# Designing a minibinder against restriction endonuclease subunit S

The target is restriction endonuclease subunit S from Campylobacterales, possibly a single domain of it.

Target sequence: MLDSIQELESKLDFDNNNTLDFKALLASLPTPPTQGYPQYRLNDKDKFSLQIGKRVLDSELNPQGQIPVFSANVKKPFGFIDKELLKNYEKDSVLWGIDGDWMVGFIPKNTPFYPTDHCGVLRVRDKSIKAKIVSFLLDEAGKKAGFSRNLRASIERIGSVKIPLPPLQIQEKIISAIDSVESQIKKIDSRLEMLETRKAEILANALNANNERERERERTGRA

Starting binder: SEEVEELVDAIIEELEESGIITPENREEWAEKLKSLLEKAYKKYGDENTKEGRKKLLALGLIYVQIMANLSNPDADPEVISFLVELLRSLL

Computed backbone of the complex, before any changes:
Amino acid sequence: MLDSIQELESKLDFDNNNTLDFKALLASLPTPPTQGYPQYRLNDKDKFSLQIGKRVLDSELNPQGQIPVFSANVKKPFGFIDKELLKNYEKDSVLWGIDGDWMVGFIPKNTPFYPTDHCGVLRVRDKSIKAKIVSFLLDEAGKKAGFSRNLRASIERIGSVKIPLPPLQIQEKIISAIDSVESQIKKIDSRLEMLETRKAEILANALNANNERERERERTGRA
Amino acid sequence: SEEVEELVDAIIEELEESGIITPENREEWAEKLKSLLEKAYKKYGDENTKEGRKKLLALGLIYVQIMANLSNPDADPEVISFLVELLRSLL
């Protein structure tokens, strides 16, 4: 945890007094016992299922389709399809990109999607494990493993990854905090979009008011 | 930057609604968020504008969560640690 804080500060180049206050506060944290949590390999079939998707033909893609297709970029749809080809969306899914820059995505339960053969899918079988926590732990583990354009995140390599799992109660608290942040981002995005719209309306009204003044001057013959 | 100031204002307004930020600590938070996001903006400001904005918002909001939890004696240190790792992963 202290190493993660130092890395954060170095990455953001905090050299002023605010950096010192941030350092002092975080250094006073109780040491979290994440090093003491049981670690599990992702190929543990009692806890996880790992799958790789299937190739999709260009002729199967439809820009008007409602079902997103994910390939190696698991954060942005590769394309769309019309037809639900998978039947099992009842569980949350953790996606990883097999090729390219290391990426992990999360698809909530009951959300249809289609993974290509460049997209891996992890699902959780154990009630004491939240897939959303696994998505964040896998993202970190993959960075440490060095998955990249030069080291493919094959299903075998992913299966050998270990993640430390805190107790369910802790996972639920973490998810609550993350969900709060995600909700706040959505609210802020909506607010900023409304402000952009309002600024555009004010500009348009100001331009229209100028045009009305110009037309009035022309009509009255004061020019 | 004007873009960072807009993001800081938006974060402050949202967190005042939720009660995390109060009139008494508002100016302190604004200064800390501005300092943090100006430095992060140098790195992410020219990326995809929507994606870069989301990273900056996430960075600011997670930072505030960490600092607010540090002030809470009932806060779980394991949650704080996870939020620190999450913040790091966004960089």

Every structure and binding outcome here is a computed prediction, and nothing has been measured.

## Binder helices 1 and 3

Would changing the binder's Ala10 to Val, Ser18 to Ala and Asp76 to Val give a firmer predicted hold? No, a far weaker one. In the starting design, Ala10 rests on the target's Leu192, Ser18 grazes its Gln184, and Asp76 forms a salt bridge with its Lys173. The variant cannot be placed reliably, so lost charge pairing is only one possible cause.

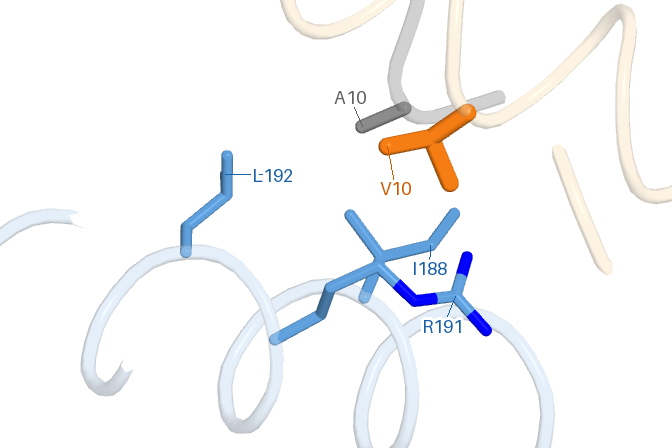
Ala10 to Val, overlaid on the earlier pose near Ile188, Arg191 and Leu192, with the old side chain gray, the new one orange and target residues blue. Each close-up shows one of several predicted models, with close polar atoms joined by dashes; the description keeps to bonds found in a majority of the models.

Do Arg53 to Leu and Leu61 to Met weaken or strengthen the modelled association? They weaken it greatly, leaving no trustworthy pose. Arg53 pairs with the target's Asp189 and Glu196, while Leu61 nestles among its Val181, Gln184, Ile185 and Ile188. Leucine cannot pair with acids, and flexible methionine may fit less snugly, but this step cannot separate the effects.

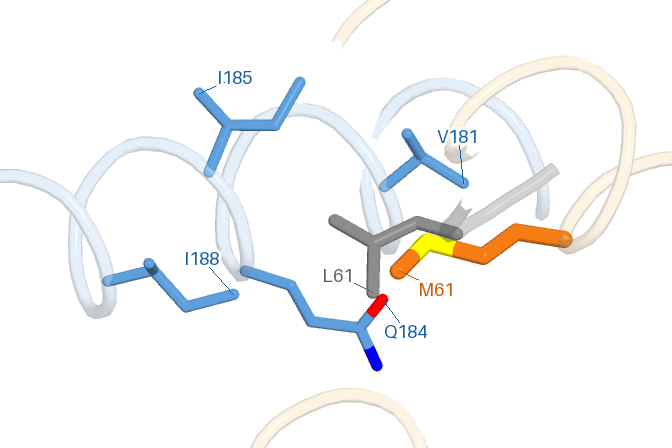
Leu61 to Met, overlaid on the earlier pose near the target's Val181, Gln184, Ile185 and Ile188.

After Ala10 to Met and Leu57 to Asp, does predicted binding go down? Yes, sharply, and the docking becomes uncertain. Leu57 ordinarily covers the target's Ile185 and Ile188. Aspartate would bring a charge to that greasy surface, close to the target's acidic Asp189, making it the likelier culprit.

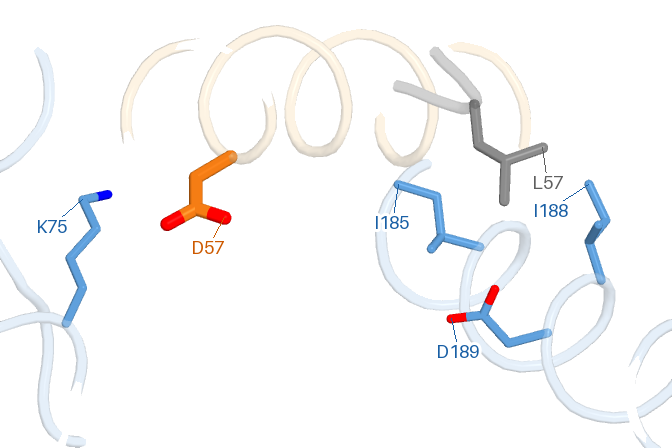
Leu57 to Asp, overlaid on the earlier pose near the target's Ile185, Ile188 and Asp189.

With Leu57 to Tyr and Phe82 to Leu, is the variant a poorer predicted binder than the incumbent, still the starting design? Yes, much poorer, with no dependable pose. Tyrosine may be too bulky for Leu57's place. On helix 4, leucine may underfill the space Phe82 occupies against the target's Phe136, Ile174 and Ile178.

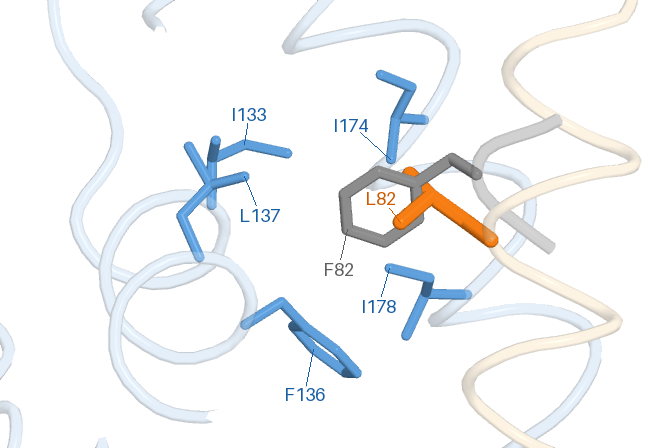
Phe82 to Leu, with the target's Phe136, Ile174 and Ile178.

What do Ala10 to Met, Tyr63 to Val and Ile66 to Phe do to computed affinity? Nothing meaningful, so the incumbent stays. Met10 reaches beyond the target's Leu192 to Ile188, Arg191 and Leu195, and Phe66 finds its Leu25 and Leu29. Val63, however, only brushes the target's Phe22, where tyrosine sits firmly. Gains and losses may cancel. Methionine's fit here also casts more suspicion on Asp57 in the earlier pairing.

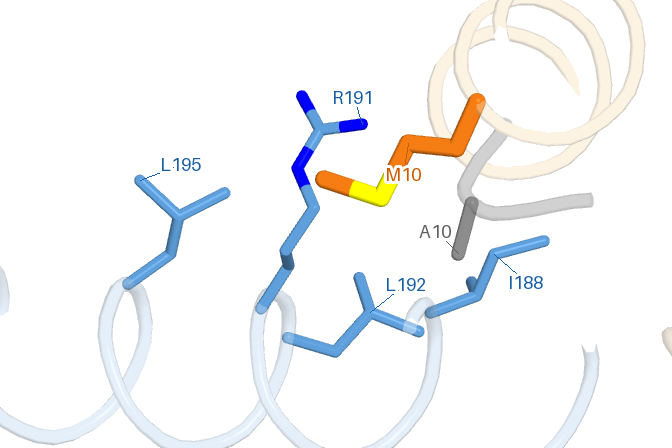
Ala10 to Met, with the target's Ile188, Arg191, Leu192 and Leu195.

## Binder helix 2 and its neighbours

Would Lys39 to Glu and Arg53 to Lys tighten the predicted grip? No, it stays about the same, and neither is kept. Lys39 hydrogen bonds to the backbone of the target's Asp13 and leans on its Phe14, whereas Glu39 just skims its Phe22. Lys53 loses arginine's salt bridges and has no stable partner. Those polar contacts therefore look dispensable in this combination.

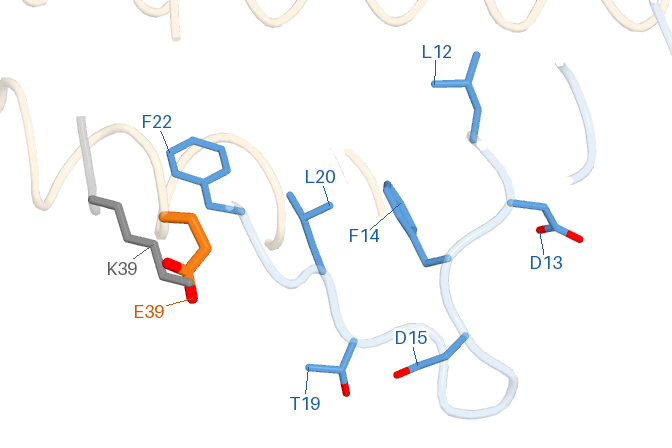
Lys39 to Glu, with the target's Asp13, Phe14 and Phe22.

Do Lys39 to Met, Leu83 to Val and Ser89 to Asn weaken or strengthen the computed association? They weaken it severely, and no convincing complex emerges. Methionine gives up Lys39's hydrogen bond, but so does glutamate in the previous step. On helix 4, Leu83 only grazes the target's Ala177, and Ser89 its Glu140 and Lys143. These contacts do not explain the drop.

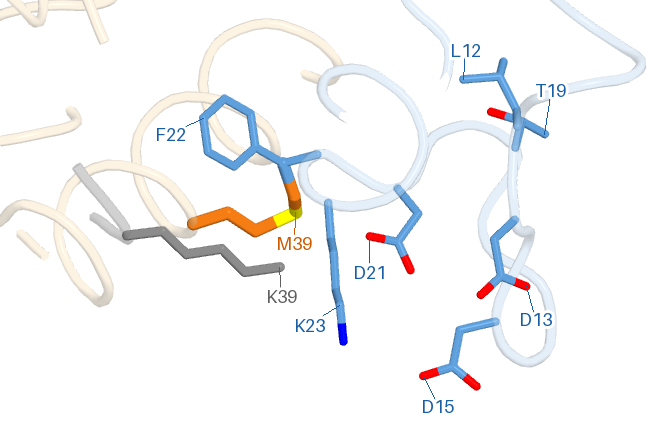
Lys39 to Met, with the target's Asp13, Asp15 and Phe22.

After Trp29 to Tyr, Lys39 to Gln and Glu85 to Asn, does predicted binding fall? No, it rises, and all three carry forward in a new incumbent. Gln39 lies against the target's Phe22 instead of Asp13 and Phe14, and a neutral amide may suit that aromatic neighbour. Position 29 has no lasting target contact before or after, and Asn85 drops a hydrogen bond to the target's Ser4. Elsewhere, the binder's Glu13 gains a salt bridge to the target's Arg191, while its Arg88 loses one to Glu140. No single substitution can claim the gain.

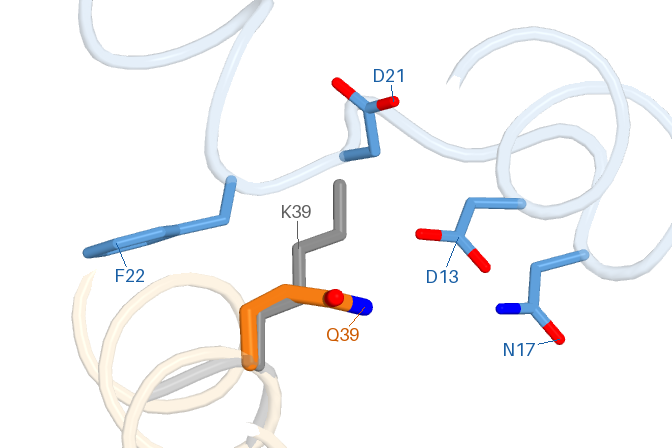
Lys39 to Gln, with the old binder overlaid on the new pose beside the target's Asp13 and Phe22.

## The hydrophobic faces of helices 3 and 4

With Lys50 to Glu, Leu57 to Tyr and Ser89 to Asn, is the variant a poorer modelled binder than the incumbent? Yes, by a wide margin, and its placement is unreliable. Glu50 would turn a salt bridge with the target's Glu193 into repulsion. Tyr57 again replaces the leucine on the target's Ile185 and Ile188, and Asn89 replaces a serine whose backbone bonds to its Lys143. Both also appear in earlier steep drops, so blame stays open.

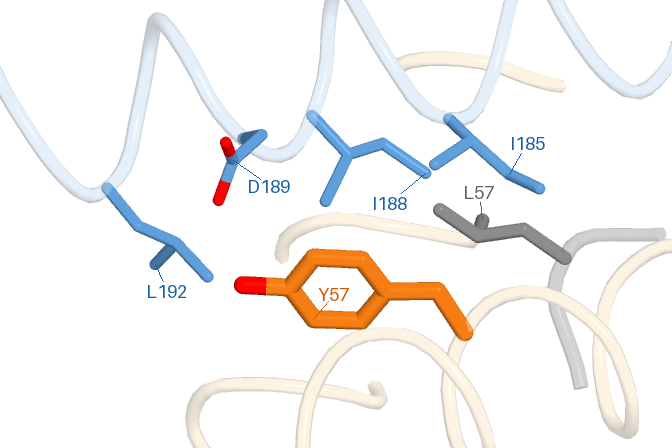
Leu57 to Tyr, with the target's Ile185, Ile188, Asp189 and Leu192.

What do Leu36 to Trp, Gln65 to Val and Phe82 to Leu do to predicted affinity? They lower it drastically. Trp36 keeps leucine's contact with the target's Phe22, but Val65 leaves its Val181, and Leu82 trades its Phe136 for Ile178 while keeping Ile174. The binder's Leu57, Leu61 and Val79 also lose touch with the target's Ile185, Val181 and Ile174, respectively. The smaller side chains may unsettle the whole hydrophobic seam.

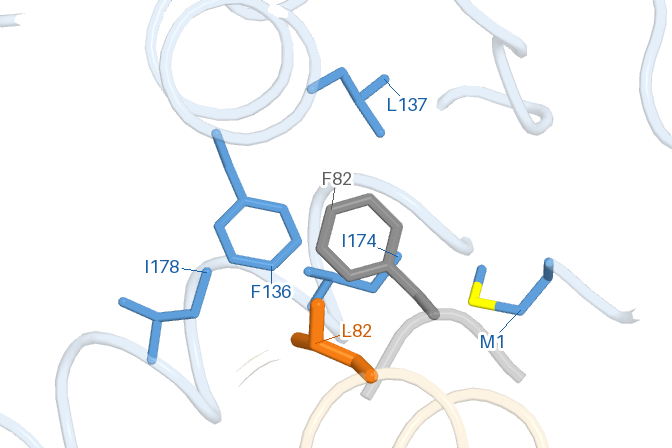
Phe82 to Leu, with the target's Phe136, Ile174 and Ile178.

## Polar positions on helices 1 and 4

Would Glu14 to Ala and Arg88 to Lys make the modelled hold firmer? No, about as firm as before, so the incumbent stands. Ala14 retains contact with the target's Ile188 but gives up salt bridges to its Lys187 and Arg191. The binder's Glu17 picks up Lys187, perhaps compensating. Lys88 rests against the target's Leu26, where arginine bonds to the backbone.

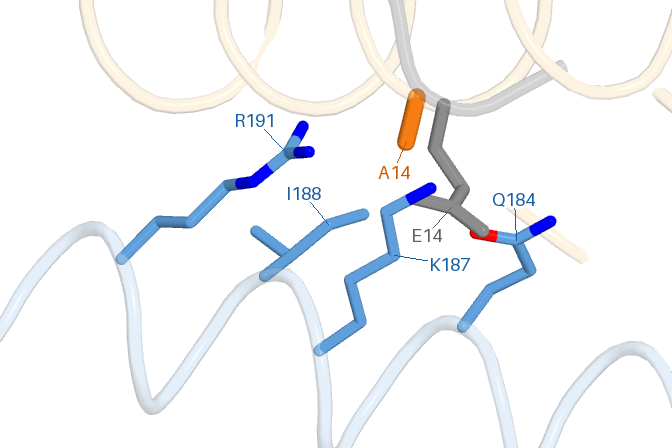
Glu14 to Ala, with the target's Gln184, Lys187, Ile188 and Arg191.

Do Leu15 to Thr and Glu78 to Tyr weaken or strengthen the predicted association? Neither, and they are not retained. Position 15 stays in faint contact with the target's Gln184. Glu78 hydrogen bonds to the target's Tyr37; tyrosine instead spreads over Pro33, Tyr37, Pro166 and Ile174 and bonds to the Pro164 backbone. Aromatic rings sit well against prolines, but the binder's Asp76 loses its salt bridge to the target's Lys173, possibly offsetting the gain.

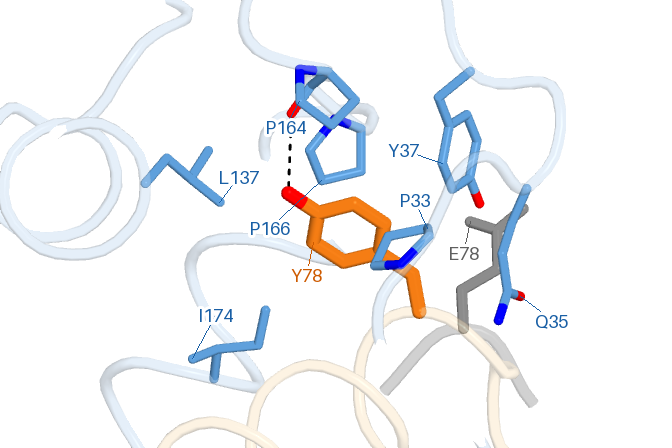
Glu78 to Tyr, with the target's Pro33, Tyr37, Pro164, Pro166 and Ile174.

After Ile62 to Val and Glu78 to Asp, does computed binding decline? No, it stays level, and the incumbent remains. Val62 still meets the target's Val181. Asp78 keeps the hydrogen bond to its Tyr37, though without glutamate's packing on that ring and Ile170. Both positions seem to tolerate slight shortening.

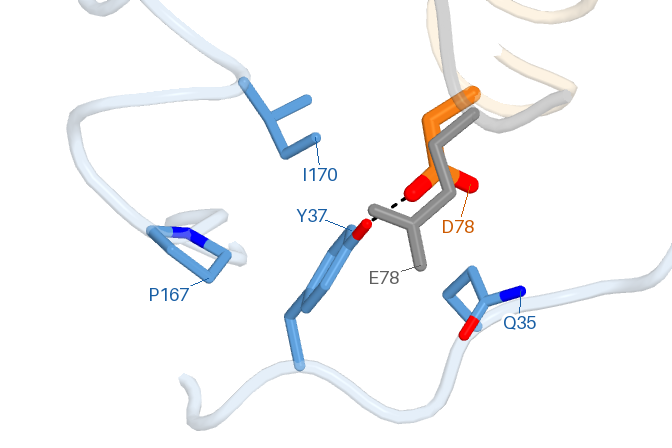
Glu78 to Asp, with the target's Tyr37, Pro167 and Ile170.

## The edges of the interface

With Leu7 to Gln and Leu70 to Asn, is the variant a poorer predicted binder than the incumbent? Yes, far poorer, without a credible pose. Leu7 only brushes the target's Leu192, and Leu70 lies against its Pro30. Polar amides could spoil those contacts or, since leucines often hold helical bundles together, loosen the binder itself.

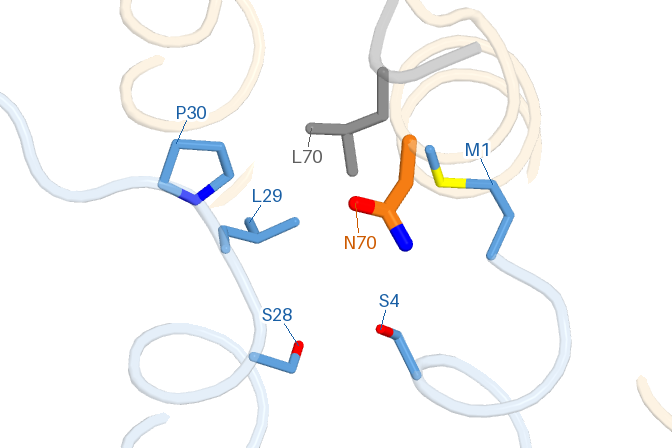
Leu70 to Asn, with the target's Ser28, Leu29 and Pro30.

What do Ala10 to Trp and Ser81 to Ile do to modelled affinity? They lower it. Trp10 presses on the target's Ile188, Arg191 and Leu192, which alanine merely grazes. Position 81 leaves the target's Pro32 for Met1, and the binder shifts its seat. Added bulk at either site may push it out of place.

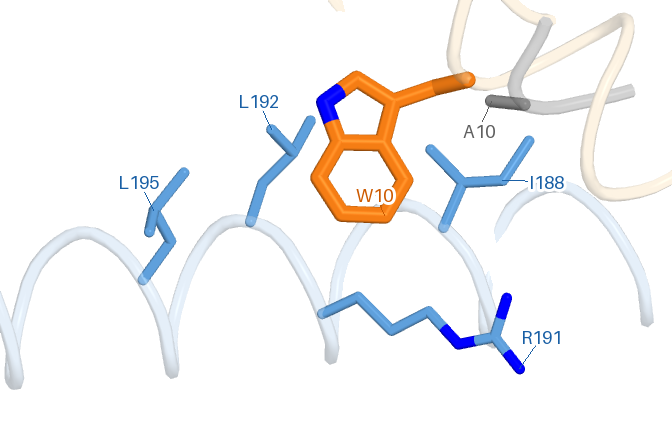
Ala10 to Trp, with the target's Ile188, Arg191, Leu192 and Leu195.

Would Glu14 to Trp and Leu87 to Met give a firmer predicted hold? No, a looser one. Trp14 lies across the target's Gln184, Lys187, Ile188 and Arg191 without forming salt bridges, and the binder's Glu13 loses its own to Arg191. Met87 lacks leucine's light touch on the target's Leu29. Since Ala14 is tolerated earlier, lost charge at 14 seems an incomplete explanation; the bulky ring or Met87 may contribute.

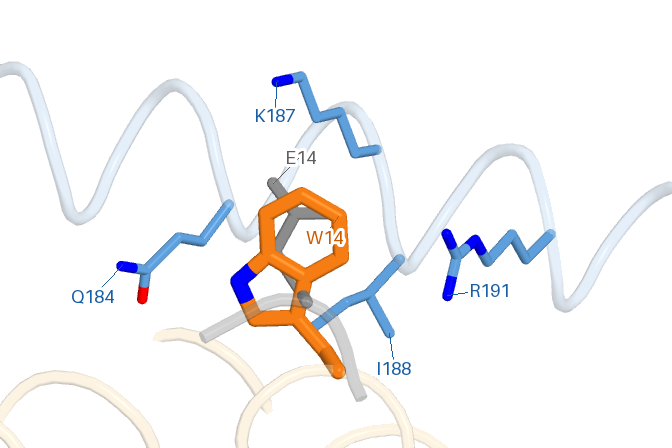
Glu14 to Trp, with the target's Gln184, Lys187, Ile188 and Arg191.

## Helices 2 and 4 and the target's N-terminal region

Do Ser81 to Ala and Val84 to Ala weaken or strengthen the computed association? They strengthen it, and both join the incumbent. Ala81 adds the target's Thr31 to serine's contact with Pro32, and Ala84 settles onto its Leu29, which valine only skims. The binder's Arg88 now meets that leucine too and bonds to the target's Pro30 backbone. Small, helix-friendly side chains plausibly let helix 4 lie closer to this loop, though the credit belongs to the pair.

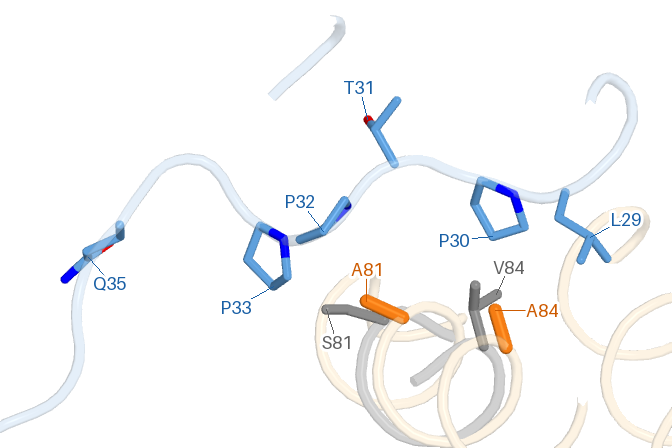
Ser81 to Ala and Val84 to Ala, with the target's Leu29, Pro30, Thr31 and Pro32.

After Glu17 to Asp, Gln39 to Lys and Leu83 to Ile, does predicted binding drop? Yes, steeply, so none is kept. Asp17 still pairs with the target's Arg191, and Ile83 still touches its Ala177. Lys39 exchanges glutamine's packing and backbone hydrogen bond at the target's Phe22 for a salt bridge to Asp13, while the binder's Ile80 leaves the target's Pro30. Aspartate and isoleucine also favor helices less than the residues they replace, but the contacts hardly account for so large a loss.

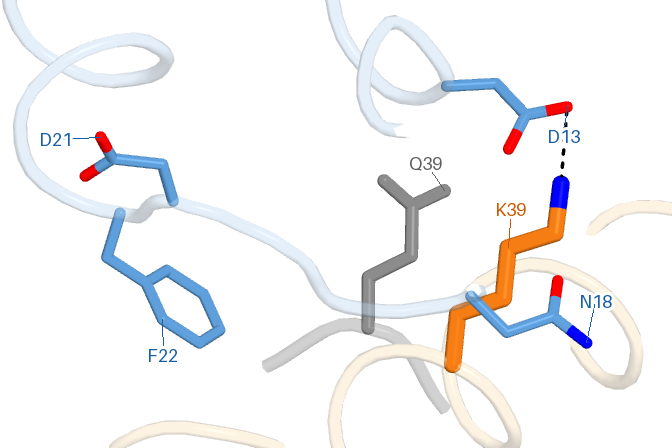
Gln39 to Lys, with the target's Asp13, Asp21 and Phe22.

## What the target wants from a binder

The best design overall carries Trp29 to Tyr, Lys39 to Gln, Ser81 to Ala, Val84 to Ala and Glu85 to Asn. It is predicted to bind better than the start, with a confidently modelled interface.

Final binder: SEEVEELVDAIIEELEESGIITPENREEYAEKLKSLLEQAYKKYGDENTKEGRKKLLALGLIYVQIMANLSNPDADPEVIAFLANLLRSLL

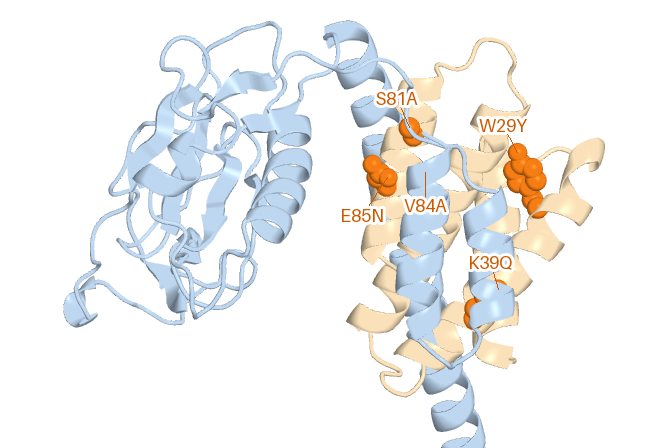
The final complex, with the target pale blue, the binder pale orange and side chains that differ from the start as orange spheres.

The predictions favor a well-fitted hydrophobic center. The binder's Leu57, Leu61 and Ile62 cover the target's Val181, Ile185 and Ile188, while its Val79, Phe82 and Leu86 cover Phe136, Ile174 and Ile178. Every variant altering 57, 61 or 82 fares far worse, though always alongside other substitutions.

Against the target's loop from Leu29 to Pro32, the models prefer alanines at binder positions 81 and 84. The favored design also sets neutral Gln39 against the target's Phe22.

Around the rim, it matches charges: binder Glu13, Glu14 and Glu17 face the target's basic Lys187 and Arg191, Lys50 and Arg53 face its acidic Asp189, Glu193 and Glu196, and Asp76 meets its Lys173. Several of these pairings appear individually expendable, and position 78 accepts an acid or a tyrosine.

The predictions argue against charge or aromatic bulk at 57, shrinking Phe82, and polar replacements for the Leu7 and Leu70 pair. They also counsel caution with branched replacements for Leu83 and with tryptophan at 10 or 14, where extra contact comes with no expected gain in binding.